# Side-chain edits in a nanobody against Q9YBD5

The starting design was a 119-residue nanobody, modelled with all three CDR loops against helices and loops of its target, the protein with UniProt accession Q9YBD5. Every structure and binding effect here was inferred by computation, and none was measured.

Target sequence: MEGEGLLVRKIRSGVVIDHIPPGRAFTMLKALGLLPPRGYRWRIAVVINAESSKLGRKDILKIEGYKPRQRDLEVLGIIAPGATFNVIEDYKVVEKVKLKLPEESQGVLRCPNPTCITRKEREKAVSKMVLVSQDPPAYRCVYCGTTVMGDEIHDLISP

Starting nanobody: EVQLVESGGGVVQPGGSLRLSCAASGFFFSEYAMSWVRQAPGKGPEWVSSIYSITGRTMYADSVKGRFTISRDNSKNTLYLQMNSLRPEDTALYYCAKDFYSFEKHDWSSQGTLVTVSS

Predicted structure:
Amino acid sequence: MEGEGLLVRKIRSGVVIDHIPPGRAFTMLKALGLLPPRGYRWRIAVVINAESSKLGRKDILKIEGYKPRQRDLEVLGIIAPGATFNVIEDYKVVEKVKLKLPEESQGVLRCPNPTCITRKEREKAVSKMVLVSQDPPAYRCVYCGTTVMGDEIHDLISP
Amino acid sequence: EVQLVESGGGVVQPGGSLRLSCAASGFFFSEYAMSWVRQAPGKGPEWVSSIYSITGRTMYADSVKGRFTISRDNSKNTLYLQMNSLRPEDTALYYCAKDFYSFEKHDWSSQGTLVTVSS
Repeated sequence: MEGEGLLVRKIRSGVVIDHIPPGRAFTMLKALGLLPPRGYRWRIAVVINAESSKLGRKDILKIEGYKPRQRDLEVLGIIAPGATFNVIEDYKVVEKVKLKLPEESQGVLRCPNPTCITRKEREKAVSKMVLVSQDPPAYRCVYCGTTVMGDEIHDLISP
Repeated sequence: EVQLVESGGGVVQPGGSLRLSCAASGFFFSEYAMSWVRQAPGKGPEWVSSIYSITGRTMYADSVKGRFTISRDNSKNTLYLQMNSLRPEDTALYYCAKDFYSFEKHDWSSQGTLVTVSS
């Protein structure tokens, strides 16, 4: 992939997320808290609908200088399981992670049930969602049993 | 700056209809689920309806199901609530909210739109 046909220059340091299913790059930026107005402090390159030998088409996200938190890897794995997360230092990939659906999510995925105890201000209960299916992706709330699946899961990620 | 501006409220008789609108700006509207919340006089806020961003699937409180329809137009950054078969107990100040409503305190950046249902 180096040297020929690069759509965006290599970054010296930060994160490159490759093999993103088409249409998910902005969903990732939203979930990382990097969409405008908050995200304008970062140098971000987004490639939409690039050619991919793995997927046919893909999105690519490059975030210069970004140091991800463990929560960020969970979030990105929910949005694009199977995508490739690359940590870049000195223009070289120093770590490569294949994103995956977390087996459980605590405080990251919210329950959509409006009567769930985790939705009540005074109860202070933290959401806990457990994976119950890989394909289609599905999570179940441990408190009320509500199950969510597919692309709707992405709306439940806390910013 | 995130802005949400509600409109379309008014005074109607029981059984009447109103369509509320919420004009959104300052954020990527199409990337967020959106909700309607109402607050009746002397009561706390009540979740009314939500719509998912990606699938557009809708959810409704039991008290409004079958009478209210939430919809969105991402090309116009606008959220709608069609309210049919209105009842006196639907009288409230209606707000739109970015994201799914939580029972945590919301930052109401707008005045809302008042719906009054009376004979």

Numbering runs sequentially along each chain, without an antibody scheme. In CDR1, Phe28 and Glu31 lay against target Phe26 and Leu35, and Glu31 hydrogen-bonded to target Thr27 and Lys30. In CDR2, Tyr52, Thr55 and Arg57 gathered around target Glu152, while Ser53 hydrogen-bonded to target Asp155. CDR3 met target Arg110, Arg119 and Leu156, among others, and framework Trp47 rested on target Pro114.

## Tyr101 to Trp

Changing Tyr101 to Trp in CDR3 was predicted to leave binding about the same. The tyrosine's backbone had hydrogen-bonded to target Arg119, whereas tryptophan only grazed target Arg110, Arg119 and Pro159. New hydrogen bonds from binder Phe100 and Ser102 may have offset this and some lost CDR1 contacts. Tyrosine stayed.

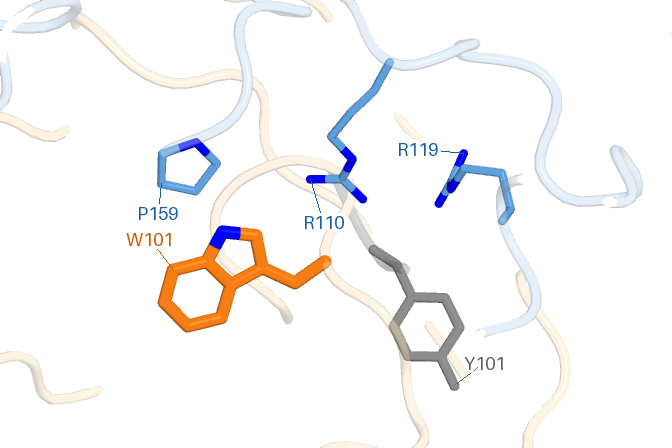
Tyr101 to Trp, with the old side chain gray, the new one orange, and target Arg110, Arg119 and Pro159 blue. Here and below, any dashes link polar atoms that lie close in one sampled model; the discussion ignores those that don't recur across predictions.

## Thr55 to Ile

Thr55 to Ile, in CDR2, was predicted to weaken binding greatly and was dropped. Threonine had packed against target Glu152 and hydrogen-bonded to it; with isoleucine, the nanobody could not be placed reliably. Isoleucine is similarly branched but lacks a hydroxyl, so it probably deprived the carboxylate of a polar partner.

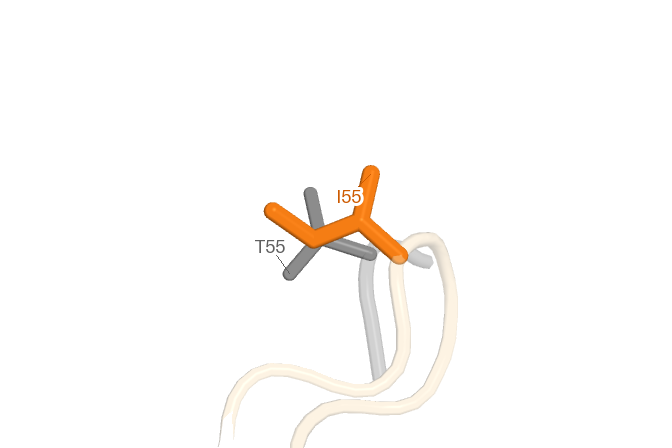
Thr55 to Ile, with the old binder laid onto the new pose and no target residue near enough to draw.

## Thr55 to Ser

The candidate carrying Thr55 to Ser was predicted to stabilize the complex, and it became the best design so far. Serine preserved both the hydrogen bond and the packing with target Glu152, although binder Phe103 stopped packing against target Arg119. Shedding the methyl may let the hydroxyl orient more freely, but the contacts show no clear cause.

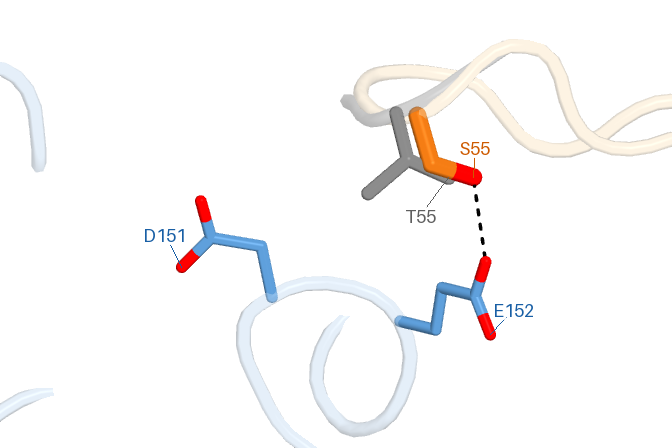
Thr55 to Ser beside target Asp151 and Glu152.

## Ile54 to Phe

Predicted binding hardly moved with Ile54 to Phe, also in CDR2. The ring kept isoleucine's contact with target Asp151 and reached target Thr27. Elsewhere, new backbone hydrogen bonds came with lost packing on target Pro36, Pro114 and Glu121, which suggests an even trade. The edit was not kept.

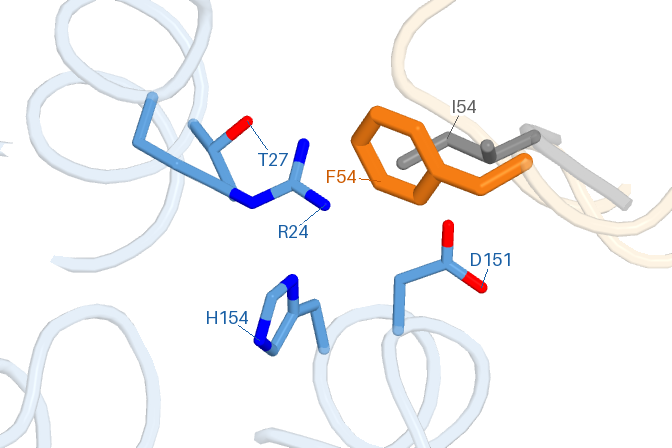
Ile54 to Phe among target Arg24, Thr27, Asp151 and His154.

## Arg57 to Gln

Arg57 to Gln was predicted to destabilize the complex severely, so arginine remained. This CDR2 residue had lain against target Glu152 and formed a salt bridge with it. Glutamine can donate hydrogen bonds but is shorter and uncharged, which may be why no dependable binding arrangement emerged.

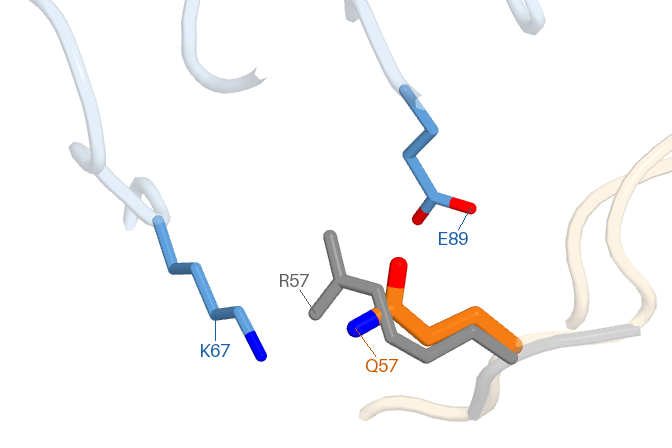
Arg57 to Gln, with the old binder superimposed on the new pose and target Lys67 and Glu89 drawn.

## Tyr52 to His

With Tyr52 to His in CDR2, binding was predicted to weaken sharply, and the candidate was set aside. Tyrosine had packed against target Glu152 and Asp155, about a helical turn apart. The histidine variant's placement was uncertain, perhaps because the smaller ring could not cover that surface.

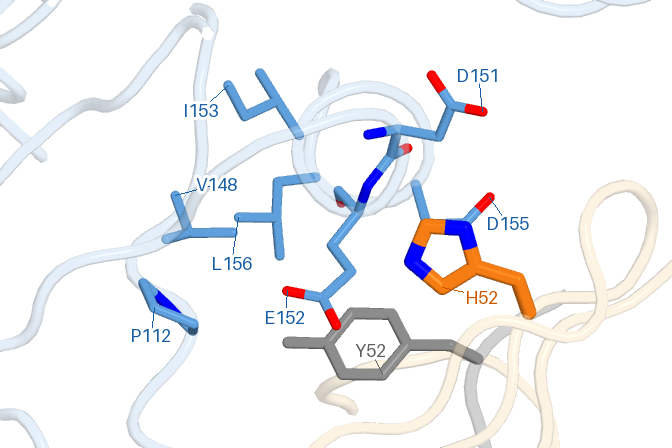
Tyr52 to His with target Pro112, Val148, Asp151, Glu152, Ile153, Asp155 and Leu156.

## Ile54 to Tyr

Ile54 to Tyr made no appreciable difference to predicted stability. Tyrosine retained the packing on target Asp151 and added a hydrogen bond to target Thr27. Despite other gains, packing was lost on target Phe26, Glu152 and Leu156, possibly cancelling the benefit. The best design so far kept isoleucine.

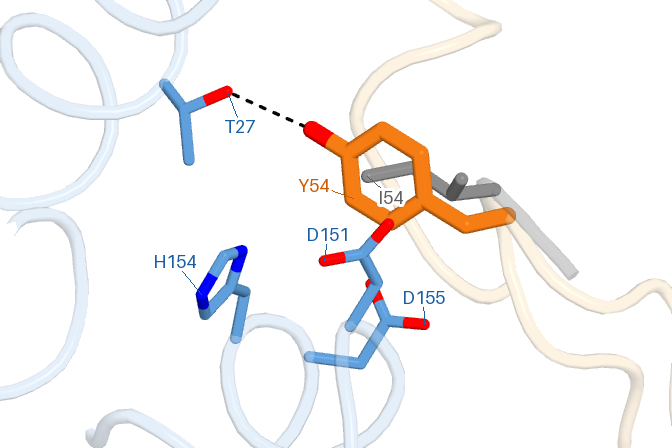
Ile54 to Tyr near target Thr27, Asp151, His154 and Asp155.

## Tyr32 to Gln

In CDR1, Tyr32 to Gln was predicted to leave binding essentially unchanged and was not adopted. The ring had rested on target Lys30, while glutamine only brushed target Lys30 and Asp155. Binder Glu31 picked up packing on that lysine, which may have compensated.

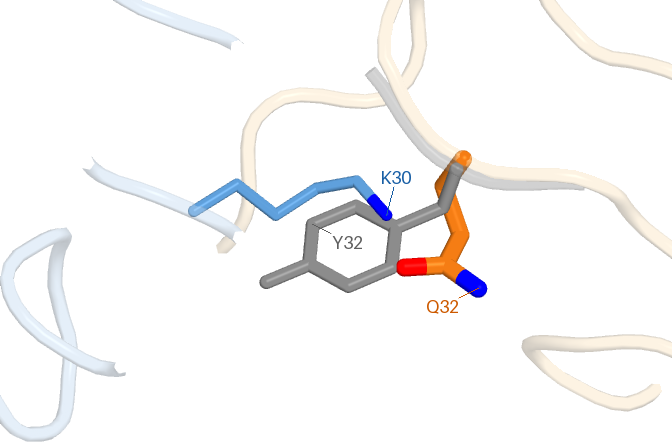
Tyr32 to Gln next to target Lys30.

## Ile54 to His

Ile54 to His was predicted to strengthen binding, and it joined Ser55 in the best design so far. Where isoleucine had packed on target Asp151, histidine made only glancing contact with target Thr27, Asp151 and Asp155. The contacts do not explain the gain. A compact polar ring might suit this acidic patch better than isoleucine or the larger phenylalanine and tyrosine.

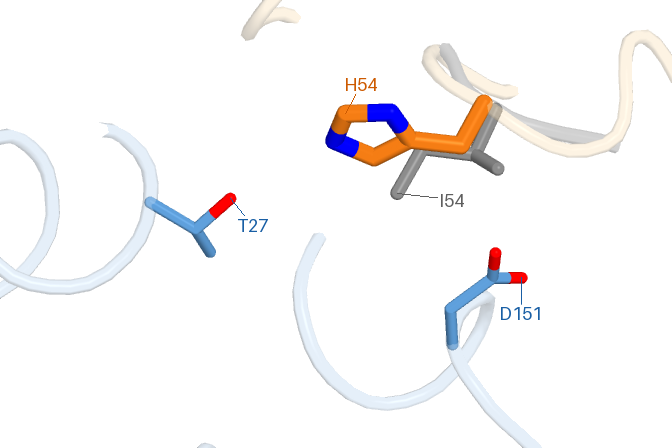
Ile54 to His alongside target Thr27 and Asp151.

## Phe103 to Trp

The CDR3 edit Phe103 to Trp was predicted to stabilize the complex and was carried forward. Phenylalanine by then only skimmed target Arg119, and tryptophan touched target Pro114 and Arg119 just as lightly. Next door, however, binder Glu104 gained salt bridges to target Arg110 and Arg119, while binder Asp99 lost its bridge to Arg110 and binder Phe28 left target Pro36. The bigger ring may therefore have acted indirectly, turning the loop's charge toward the arginines.

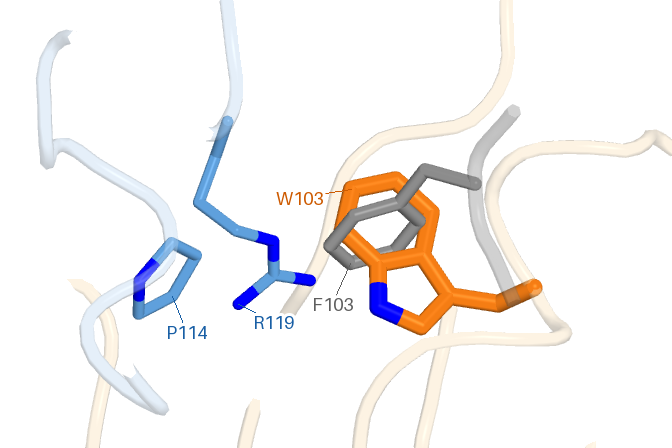
Phe103 to Trp with target Pro114 and Arg119.

## Arg57 to Ile

Changing Arg57 to Ile was predicted to weaken binding drastically, and the edit was discarded. Isoleucine cannot replace the salt bridge to target Glu152, and the nanobody found no convincing placement. Since polar glutamine fared similarly, the position probably depends on arginine's charge, its reach, or both.

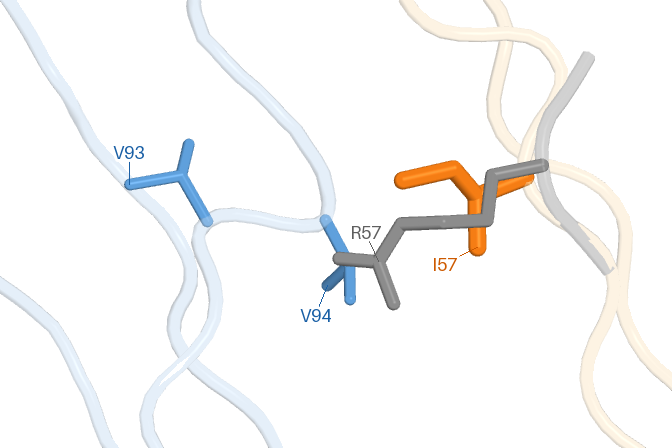
Arg57 to Ile, with the old binder overlaid on the new pose and target Val93 and Val94 drawn.

## Ser55 to Asn

The complex was predicted to be about equally stable after Ser55 to Asn, so serine stayed. Asparagine likewise packed against target Glu152 and hydrogen-bonded to it, and added contacts elsewhere brought no clear benefit. An amide apparently can stand in for the hydroxyl here.

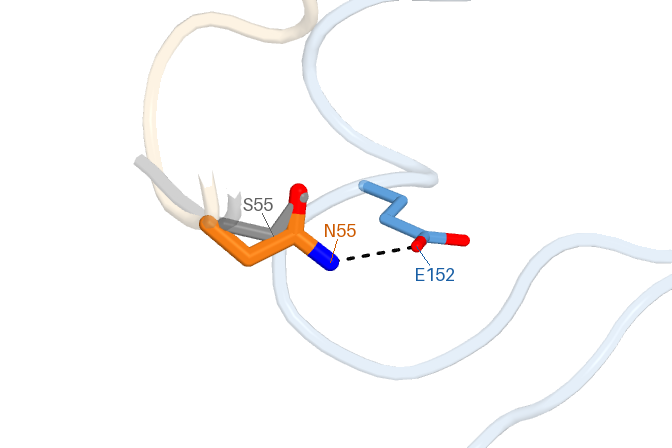
Ser55 to Asn beside target Glu152.

## Tyr101 to Gln

Tyr101 to Gln was predicted to destabilize the complex and was not retained. In the best design so far, this tyrosine packed against target Arg110, Arg119 and Leu156 and hydrogen-bonded to the backbones of Arg110 and Leu156. Glutamine offered only a bond from its own backbone to target Arg119. Target Arg110 also switched its salt bridge from binder Glu104 back to Asp99. The ring plausibly both filled this site and braced CDR3.

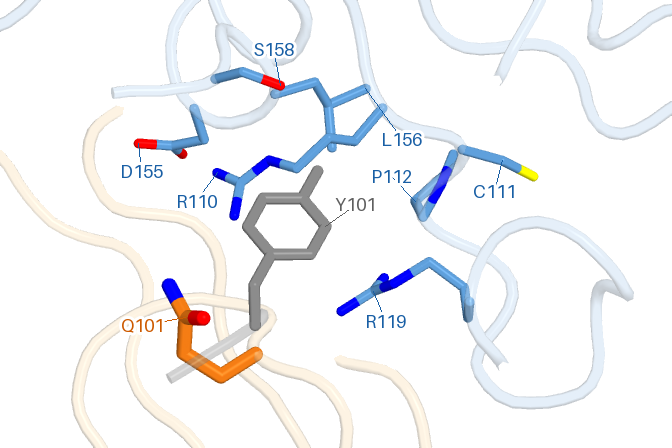
Tyr101 to Gln among target Arg110, Cys111, Pro112, Arg119, Asp155, Leu156 and Ser158.

## Met59 to Phe

Met59 to Phe, on the strand leaving CDR2, was predicted to weaken binding greatly, so methionine was kept. It had lightly touched target Pro112, whereas phenylalanine held no consistent target contact. Despite some new packing elsewhere, binder Phe100 came off target Pro112, and binder Tyr101 lost its hydrogen bond to target Arg110 and its packing on target Arg119. A rigid ring replacing a flexible chain may have disturbed CDR3.

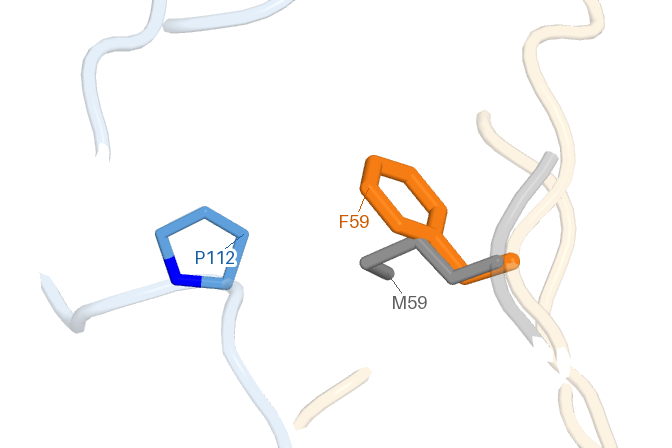
Met59 to Phe near target Pro112.

## The resulting design

The best design overall combined Thr55 to Ser, Ile54 to His and Phe103 to Trp. Together they were predicted to strengthen binding greatly over the start, with a confidently modelled interface.

Final nanobody: EVQLVESGGGVVQPGGSLRLSCAASGFFFSEYAMSWVRQAPGKGPEWVSSIYSHSGRTMYADSVKGRFTISRDNSKNTLYLQMNSLRPEDTALYYCAKDFYSWEKHDWSSQGTLVTVSS

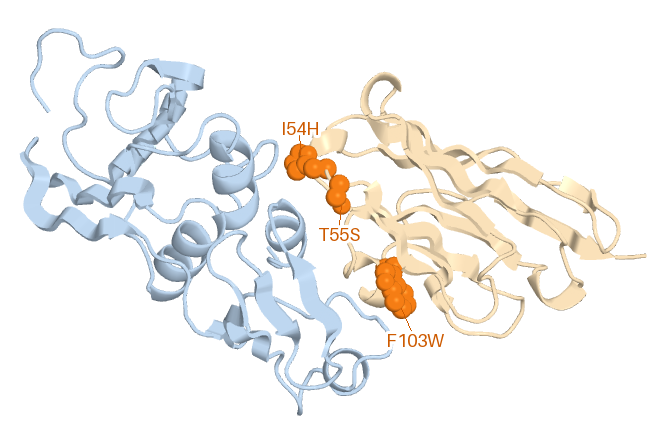
The whole final complex, with the target pale blue, the binder pale orange, and the side chains that differ from the start as orange spheres.

## What this target wants from a binder

At the target's acidic helix, the predictions favor a broad aromatic at binder position 52, a small hydrogen-bond donor such as serine or asparagine at 55, and a long, positive arginine at 57, all meeting target Glu152. Histidine was the preferred residue of those tried at 54.

Around target Arg110 and Arg119, they favor a large aromatic at binder position 101 and tryptophan at 103, with acidic Glu104 pairing with the arginines. Binder Phe28, Trp47 and Phe100 supplied hydrophobic packing, and Glu31 and Ser53 supplied hydrogen bonds, though neither these nor Glu104 were varied.

The predictions argue against neutral replacements for binder Arg57, a nonpolar side chain at 55, a smaller ring at 52 and removing the ring at 101. They also disfavor phenylalanine at 59, even though methionine there scarcely met the target.